Mutating a nanobody against a tRNA methyltransferase

The target is tRNA(Phe) 7-((3-amino-3-carboxypropyl)-4-demethylwyosine(37)-N(4))-methyltransferase.

Target sequence: MEFSQYKANAMGKLEAAKSKGLVDEGVIEVLNAFNSHPDIFTTSSCAGRLQLIVLPDIGRKDSVELRKTWHRPVEFEEVKDALDNLDIPSNSIVILQGQSPIFHIACRTMELAQKFRGIVHSQGWKYSSLLTGNEDKWVVEILSANRIDNLLYREGVIDSPDDERLKFIIEESNKILVKAQARLEALEYIPSGL

Starting nanobody, numbered sequentially along the chain: QVQLQESGGGLVAAGGSLRLSCAASGNVSSLYGVGWYRQAPGKERELVASILYEDYTRYADSVKGRFTISRDNAKNTVYLAMASLKPEDTAVYYCAAMDRFKLRSYRLTEKTANYWGQGTQVTVSS

Here is the predicted structure of the unmutated complex.
């Protein structure tokens, strides 16, 4: 399959995902800028997020992982409300995770993929890498080092942090997300320099 | 909640300079980005300049090289330094700001602005 056909298929999938509300609004401008270049196209994307994660005890087959997700910084009261409303099983671990945006970009040639990866790396996306390639396309992952996993407590074993400590954890997690999101605009200009 | 108060508007001759100030009060730690819009009589509001987290700035093409946006975090104030003013710059200038807890996108637009000031008049005479 030629590169142009791979791109046409990916654009069809992207439009379908947009119509279903499956594309994060906060990354659409970056996606448009990348896809405007004839020799690259996006295959997947994820805006940065904060997640409250409940991991059930290992070995409990009837337990289900619970998640609350925000694609923005969160206020203390929002996290407290989420914690108060989750039905957290005994011995579960409760985590607050901050995660930076991720993009996957297909490039027509290896030379273009290496150039693209080098540019995004120099702009602070330090964990960006060339994931896969074949004679038809080469995939770059855009990823920063900005991630934080906060072990908050274990239900019934270790008490949750007091309000002052939880506020600190939330704010530090918010800063990681805001910093990563502020870098998104620079990505829009990369295609014009390829 | 955040409140924005503009100041520094007035009458100035063409070729002159003004500096607008936007002072923020209230929960100012929630702010992600601040910028300036303007609306001339009979025209739609347009983005003039914005300054975001880590001092990322944008300017409208019509003001590039003449206007400079800056921020003083100690005073919670954003400034718009306007130089080489033209009669076409005559408008009401509005301060607008984004709340990081309500972010929908990383850019300041009319849709993403969460707070607006009352406006300050700038009049540039021939």
């Amino acid at each position: 399959m030629e590169f142009s056909q791979y791109k046409a298929n990916a654009m069809g999938k992207l439009e379908a995902a947009k119509s279903k509300g499956l594309v994060d609004e906060g990354v659409i401008e970056v996606l448009n800028a990348f896809n405007s270049h004839p020799d690259i196209f996006t295959t997947s994307s994820c805006a940065g997020r904060l997640q409250l994660i409940v991991l059930p005890d290992i070995g409990r087959k009837d337990s289900v992982e619970l998640r609350k997700t925000w694609h923005r910084p969160v206020e203390f009261e929002e996290v407290k409300d989420a914690l108060d409303n989750l039905d957290i099983p005994s011995n579960s671990i409760v985590i607050l995770q901050g995660q930076s945006p991720i993009f996957h970009i297909a490039c027509r040639t290896m030379e273009l993929a290496q150039k693209f990866r080098g540019i995004v790396h120099s702009q602070g996306w330090k964990y960006s890498s060339l994931l896969t390639g074949n004679e038809d396309k080469w995939v770059v992952e855009i990823l920063s080092a900005n991630r934080i996993d906060n072990l908050l407590y274990r239900e019934g074993v270790i008490d949750s942090p007091d309000d002052e400590r939880l506020k600190f954890i939330i704010e530090e997690s918010n800063k990681i997300l805001v910093k990563a999101q502020a870098r998104l605009e620079a990505l829009e200009y990369i295609p014009s320099g390829l | 909640q955040v409140q924005l108060q503009e100041s520094g508007g007035g009458l100035v001759a063409a070729g002159g300079s003004l500096r607008l100030s936007c002072a923020a009060s209230g929960n100012v730690s929630s702010l992600y980005g601040v910028g300036w819009y303007r609306q001339a009589p009979g025209k739609e509001r347009e983005l003039v300049a914005s300054i975001l987290y880590e001092d990322y700035t944008r300017y409208a093409d019509s003001v590039k090289g003449r206007f400079t946006i800056s921020r003083d975090n100690a005073k919670n104030t954003v400034y718009l330094a306007m130089a080489s003013l033209k009669p076409e710059d005559t408008a009401v200038y509005y301060c607008a700001a984004m709340d990081r807890f309500k972010l929908r996108s990383y850019r300041l637009t009319e849709k993403t602005a969460n707070y607006w000031g009352q406006g300050t008049q700038v009049t540039v005479s021939s």

Every structure here is computed rather than measured, and every effect rests on a structure prediction model's interface score.

The first variant mutates the nanobody's arginine 100 to alanine, in CDR3, where the arginine forms a salt bridge with the target's Glu171. It is inferior to the starting design by the score. The model cannot place it reliably, perhaps because a lone methyl group is too short to make any substitute contact. The starting design remains the template, the best design so far, on which each variant is built.

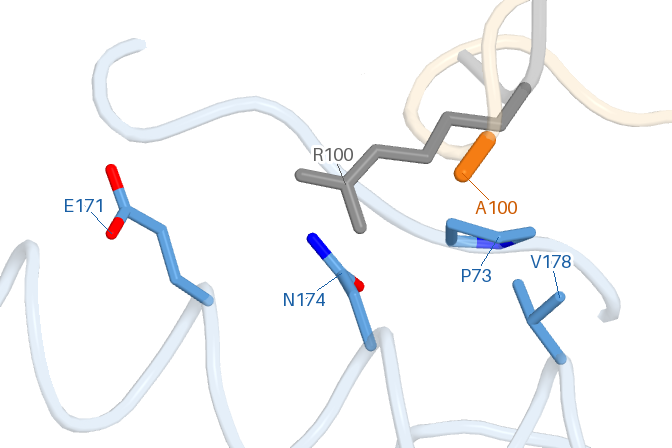
Arginine 100 to alanine near Pro73, Glu171, Asn174 and Val178, with the old side chain gray, the new one orange and target residues blue. These views use one predicted model apiece and draw its polar contacts as dashes; the discussion ignores those that don't recur across predictions.

In CDR2, glutamate 54, which rests against the target's Lys179, is mutated to glycine. This is expected to help greatly, and the variant becomes the template. Gly54 only grazes the target's Lys175, but the nanobody shifts: its Tyr32 meets Pro73, Leu52 meets Val178, and Tyr53 hydrogen-bonds to Asn174. Some contacts go, including Arg100's bridge to Glu171. Removing the side chain probably gives the loop room or flexibility to settle against the target's helix.

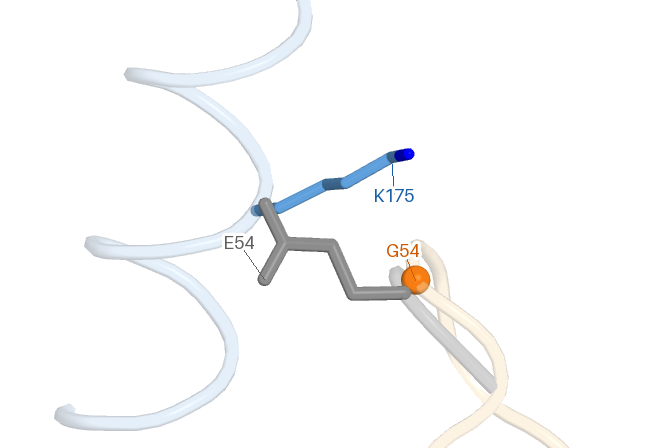
Glutamate 54 to glycine beside target Lys175, with the old binder laid onto the new pose.

Two CDR3 mutations come together, phenylalanine 101 to glutamate and arginine 104 to glutamine. The phenylalanine lies against the target's Arg72 and Glu75, while the arginine brushes Glu25 and Gly26. The pair is expected to hurt. Gln104 keeps the same faint contact, but Glu101 sits near the target's Glu78. Repulsion between like charges is a plausible cause, though neither mutation is tested alone.

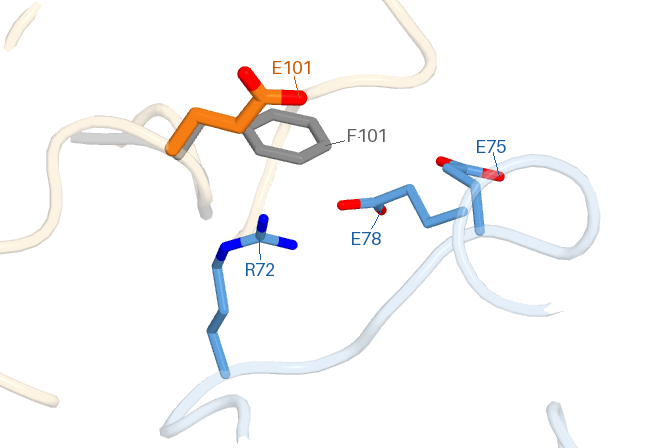
Phenylalanine 101 to glutamate, with target Arg72, Glu75 and Glu78.

Tyrosine 56 to asparagine replaces a CDR2 ring resting on the target's Ala182, and arginine 104 to proline accompanies it. By the score, this variant is far inferior. Asn56 hydrogen-bonds to the target's Glu185, Pro104 skims several residues, and the pose shifts, undoing the three contacts gained with Gly54. Either the missing ring or a backbone stiffened by proline could be responsible.

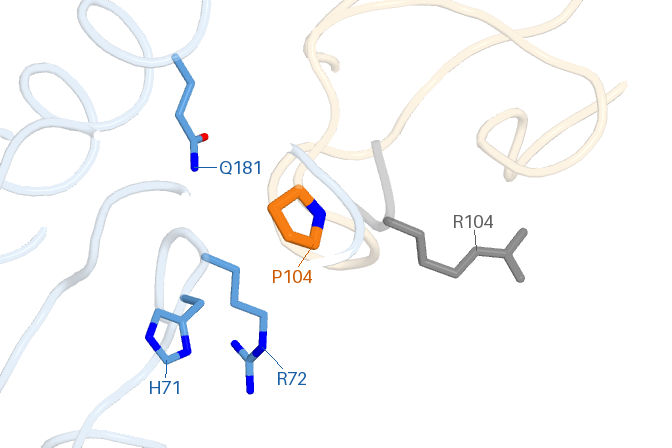
Arginine 104 to proline near target His71, Arg72 and Gln181, with the old binder laid onto the new pose.

The next variant combines tyrosine 53 to histidine with phenylalanine 101 to tyrosine. Tyr53 hydrogen-bonds to the target's Glu171 and Asn174 and lies against Lys175 and Val178, while Phe101 covers Arg72 and Glu75. The changes are expected to hurt badly, and no dependable pose emerges. Histidine may be too short for the hydrogen bonds this pose uses, or the added hydroxyl at 101 may fit poorly.

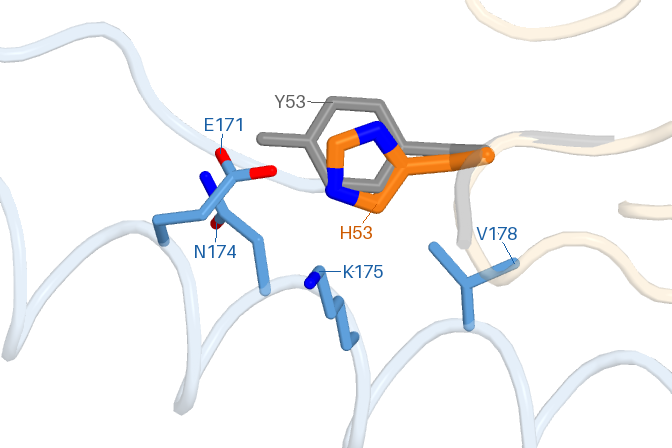
Tyrosine 53 to histidine, laid onto the template's pose, with target Glu171, Asn174, Lys175 and Val178.

Serine 29, a CDR1 residue hydrogen-bonded to the target's Glu75, is mutated to asparagine, along with the lightly engaged arginine 104 to glutamine. The result is much inferior by the score, and its placement is uncertain. Because an earlier variant with Gln104 kept a pose, suspicion falls on the bulkier Asn29, without proof.

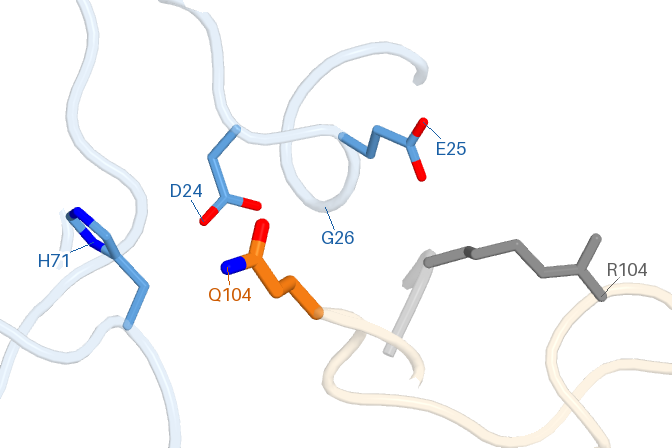
Arginine 104 to glutamine, laid onto the template's pose, with target Asp24, Glu25, Gly26 and His71.

Tyrosine 53 to asparagine is paired with arginine 58 to tyrosine, both in CDR2. The tyrosine contacts the target's helix from Glu171 to Val178, and the arginine forms a salt bridge with Glu185. Together they are expected to hurt severely. The model finds no convincing arrangement, possibly because two attachments to the same helix are disturbed at once.

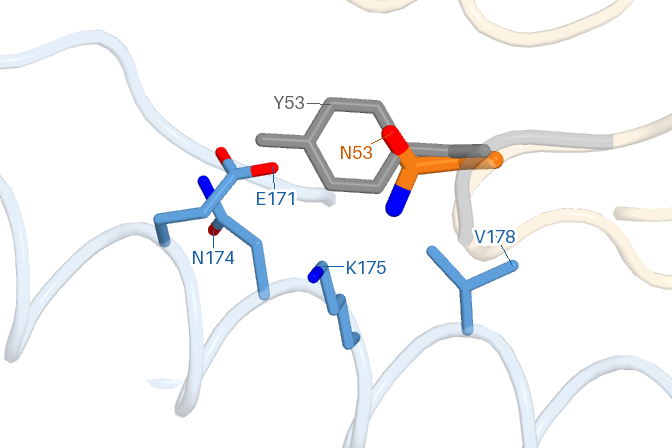
Tyrosine 53 to asparagine, laid onto the template's pose, with target Glu171, Asn174, Lys175 and Val178.

Another variant carries glycine 54 to glutamate, phenylalanine 101 to tyrosine and arginine 107 to lysine. In the template, Gly54 grazes the target's Lys175, Phe101 rests on Arg72 and Glu75, and Arg107 in CDR3 touches Glu185 and pairs with Glu188. It proves far inferior by the score, with no reliable pose. Restoring Glu54 reverses a large gain and probably contributes, although the other mutations may too.

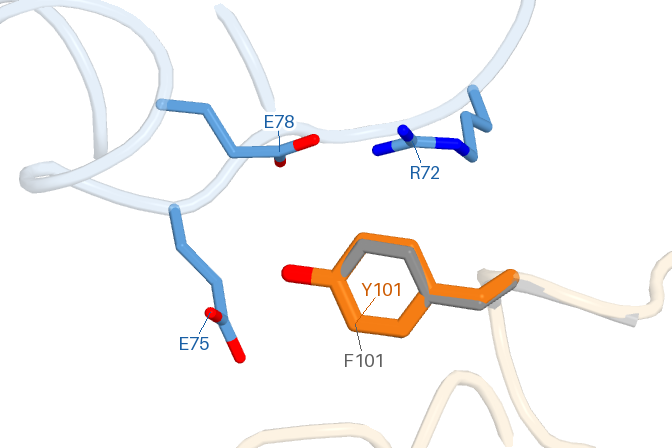
Phenylalanine 101 to tyrosine, laid onto the template's pose, with target Arg72, Glu75 and Glu78.

Tyrosine 53 to alanine, arginine 100 to methionine and phenylalanine 101 to arginine arrive together. Tyr53 lies on the target's helix, while the other two contact its loop from Arg72 to Glu75, with Arg100 hydrogen-bonding to the backbone of Pro73 and Val74. The combination is expected to hurt greatly. The model cannot settle on a pose, so there are no new contacts to show which change matters.

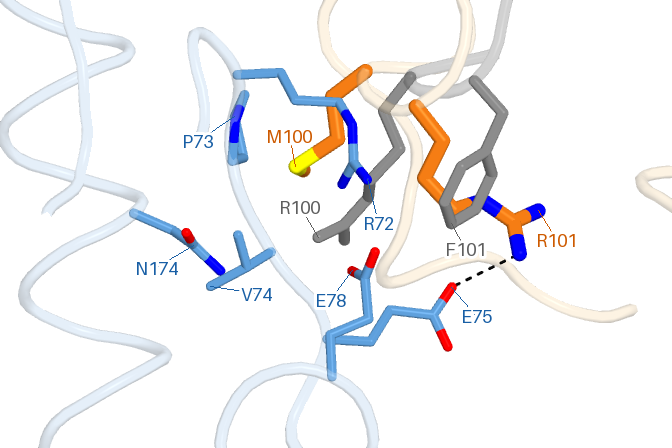
Arginine 100 to methionine and phenylalanine 101 to arginine, with target Arg72, Pro73, Val74, Glu75, Glu78 and Asn174.

Arginine 107 to lysine now appears alone, at the position touching the target's Glu185 and Glu188. The variant is about level by the score, and the template stays. Lys107 forms salt bridges with the target's Glu29, Glu185 and Glu188. This acidic cluster seems to accept either positive side chain, and extra bridges bring no evident gain.

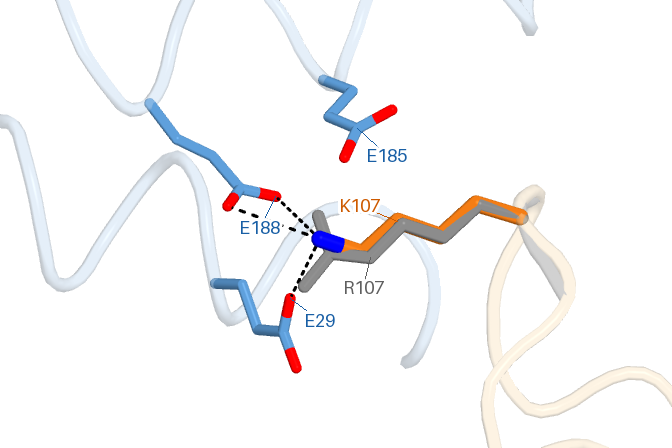
Arginine 107 to lysine among target Glu29, Glu185 and Glu188.

CDR3 next receives arginine 100 to lysine, tyrosine 106 to proline and arginine 107 to leucine. Arg100 holds the target's backbone at Pro73 and Val74, and Arg107 pairs with Glu188. Tyr106 hydrogen-bonds to Asp24 and the His71 backbone, and nestles against Gly26, Ala47, Gln181 and Leu184. The variant is heavily inferior by the score and has no trustworthy pose. Losing so well connected a ring and the neighbouring charge is a likely, though unisolated, cause.

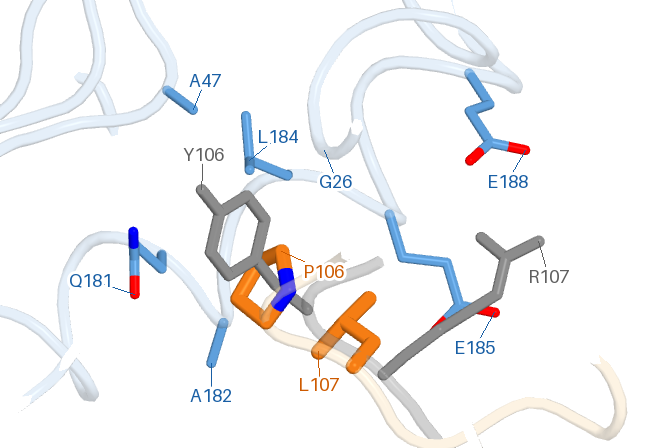
Tyrosine 106 to proline and arginine 107 to leucine, with target Gly26, Ala47, Gln181, Ala182, Leu184, Glu185 and Glu188.

Serine 30 to threonine, in CDR1, joins tyrosine 53 to aspartate and arginine 58 to lysine. Ser30 has no stable contact, Tyr53 bonds to the target's Glu171 and Asn174, and Arg58 pairs with Glu185. These mutations are expected to hurt substantially, and the placement is again unresolved. One possible reason is that Asp53 brings negative charge toward Glu171.

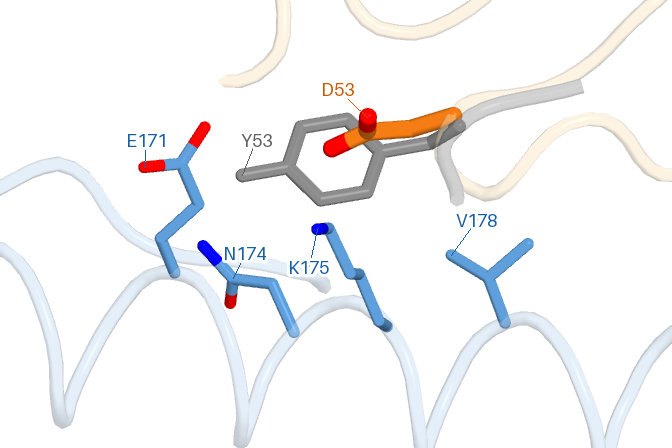
Tyrosine 53 to aspartate, with target Glu171, Asn174, Lys175 and Val178.

Tyrosine 56, resting on the target's Ala182, is mutated to arginine by itself. The score finds this variant inferior. Arg56 still touches Ala182 and adds a salt bridge to Glu185, but the pose shifts and Tyr53 loses its bond to Asn174. As with asparagine here, a new polar contact does not seem to make up for a flat ring against the helix.

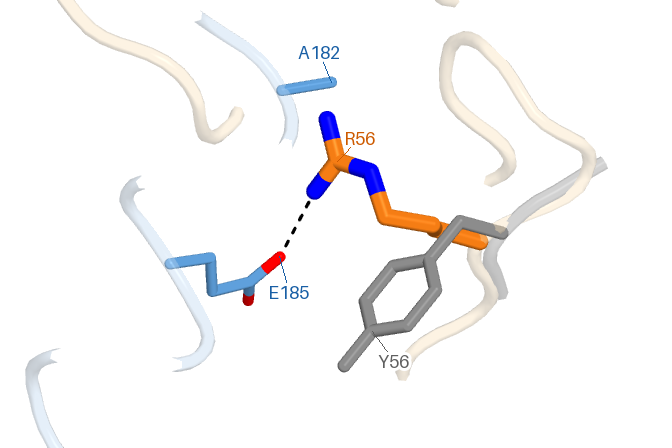
Tyrosine 56 to arginine near target Ala182 and Glu185, with the old binder laid onto the new pose.

Arginine 58 to lysine is combined with arginine 100 to methionine. The first arginine pairs with the target's Glu185, and the second bonds to the backbone of Pro73 and Val74. This is expected to help, and both mutations enter the template. Lys58 keeps its salt bridge and also leans on Glu185, while Met100 lies against Pro73 and Val178. The pose shifts, with Tyr32 leaving Pro73 for Gln181 and Ala182, and Tyr53 releasing Asn174. Methionine plausibly suits this nonpolar patch, having the reach alanine lacks, but the credit belongs to the pair. Both mutations appeared earlier in inferior variants, so context evidently matters.

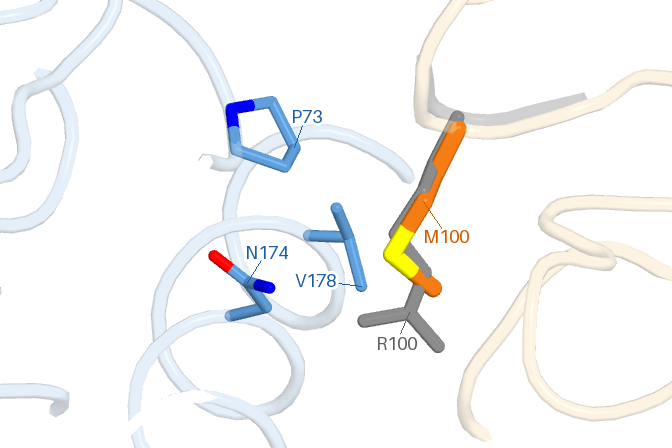
Arginine 100 to methionine near target Pro73, Asn174 and Val178, with the old binder laid onto the new pose.

On this template come tyrosine 53 to serine, arginine 104 to lysine and arginine 107 to lysine. Tyr53 now lies along the target's Lys175, Val178 and Lys179, Arg104 brushes Glu25 and Gly26, and Arg107 pairs with Glu29, Glu185 and Glu188. The variant is superior by the score, and all three are kept. Ser53 touches Val178 and hydrogen-bonds to the backbone of Lys179, and Met100 gains contact with Asn174. Lys104 has no lasting contact, while Lys107 retains bridges to Glu29 and Glu188. A small residue may fit at 53 now that the ring's earlier hydrogen bonds are gone, though no single mutation can be credited.

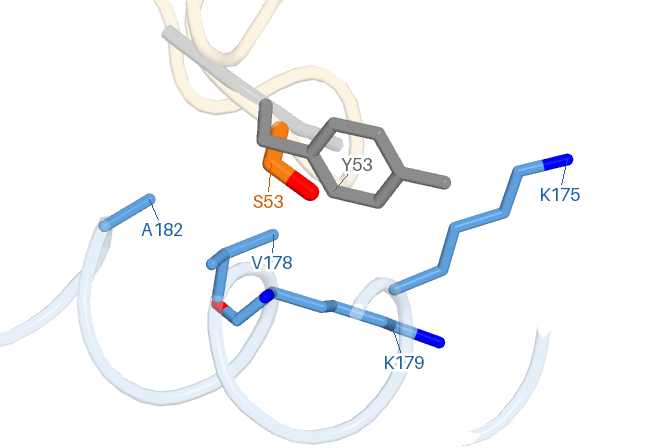
Tyrosine 53 to serine, with target Lys175, Val178, Lys179 and Ala182.

That variant is the best overall, far superior to the starting design by the score and with a confidently predicted interface. It carries Ser53, Gly54, Lys58, Met100, Lys104 and Lys107.

Its sequence: QVQLQESGGGLVAAGGSLRLSCAASGNVSSLYGVGWYRQAPGKERELVASILSGDYTKYADSVKGRFTISRDNAKNTVYLAMASLKPEDTAVYYCAAMDMFKLKSYKLTEKTANYWGQGTQVTVSS

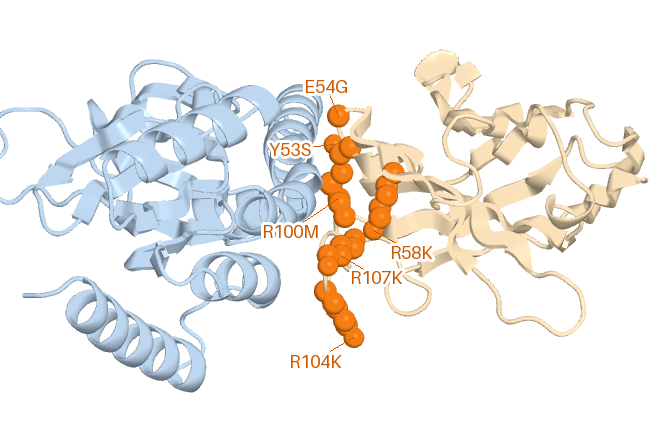
The final complex, with the target pale blue, the nanobody pale orange and side chains that differ from the start as orange spheres.

The predictions favor a binder that covers the target's helix around Val178 and Ala182 with uncharged side chains: Tyr32, Leu52, Tyr56 and a long, nonpolar Met100. Glycine at binder position 54, whose backbone ends up bonding to the target's Arg183, is the clearest single gain. Beside it, serine suits position 53 in the final pose. Phe101 covers the target's loop from Pro73 to Glu75, and Tyr106 contacts Asp24, Gly26, Gln181 and Leu184. Positive residues at binder positions 58 and 107 meet the target's acidic Glu29, Glu185 and Glu188, and lysine serves at both.

The predictions disfavor glutamate at binder position 54, arginine at 56 and alanine at 100. On weaker evidence from combined mutations, they also disfavor replacing Phe101 or Tyr106, introducing proline at 104 or 106, and placing negative charge near the target's Glu78 or Glu171. Adding salt bridges does not by itself make a design superior by the score.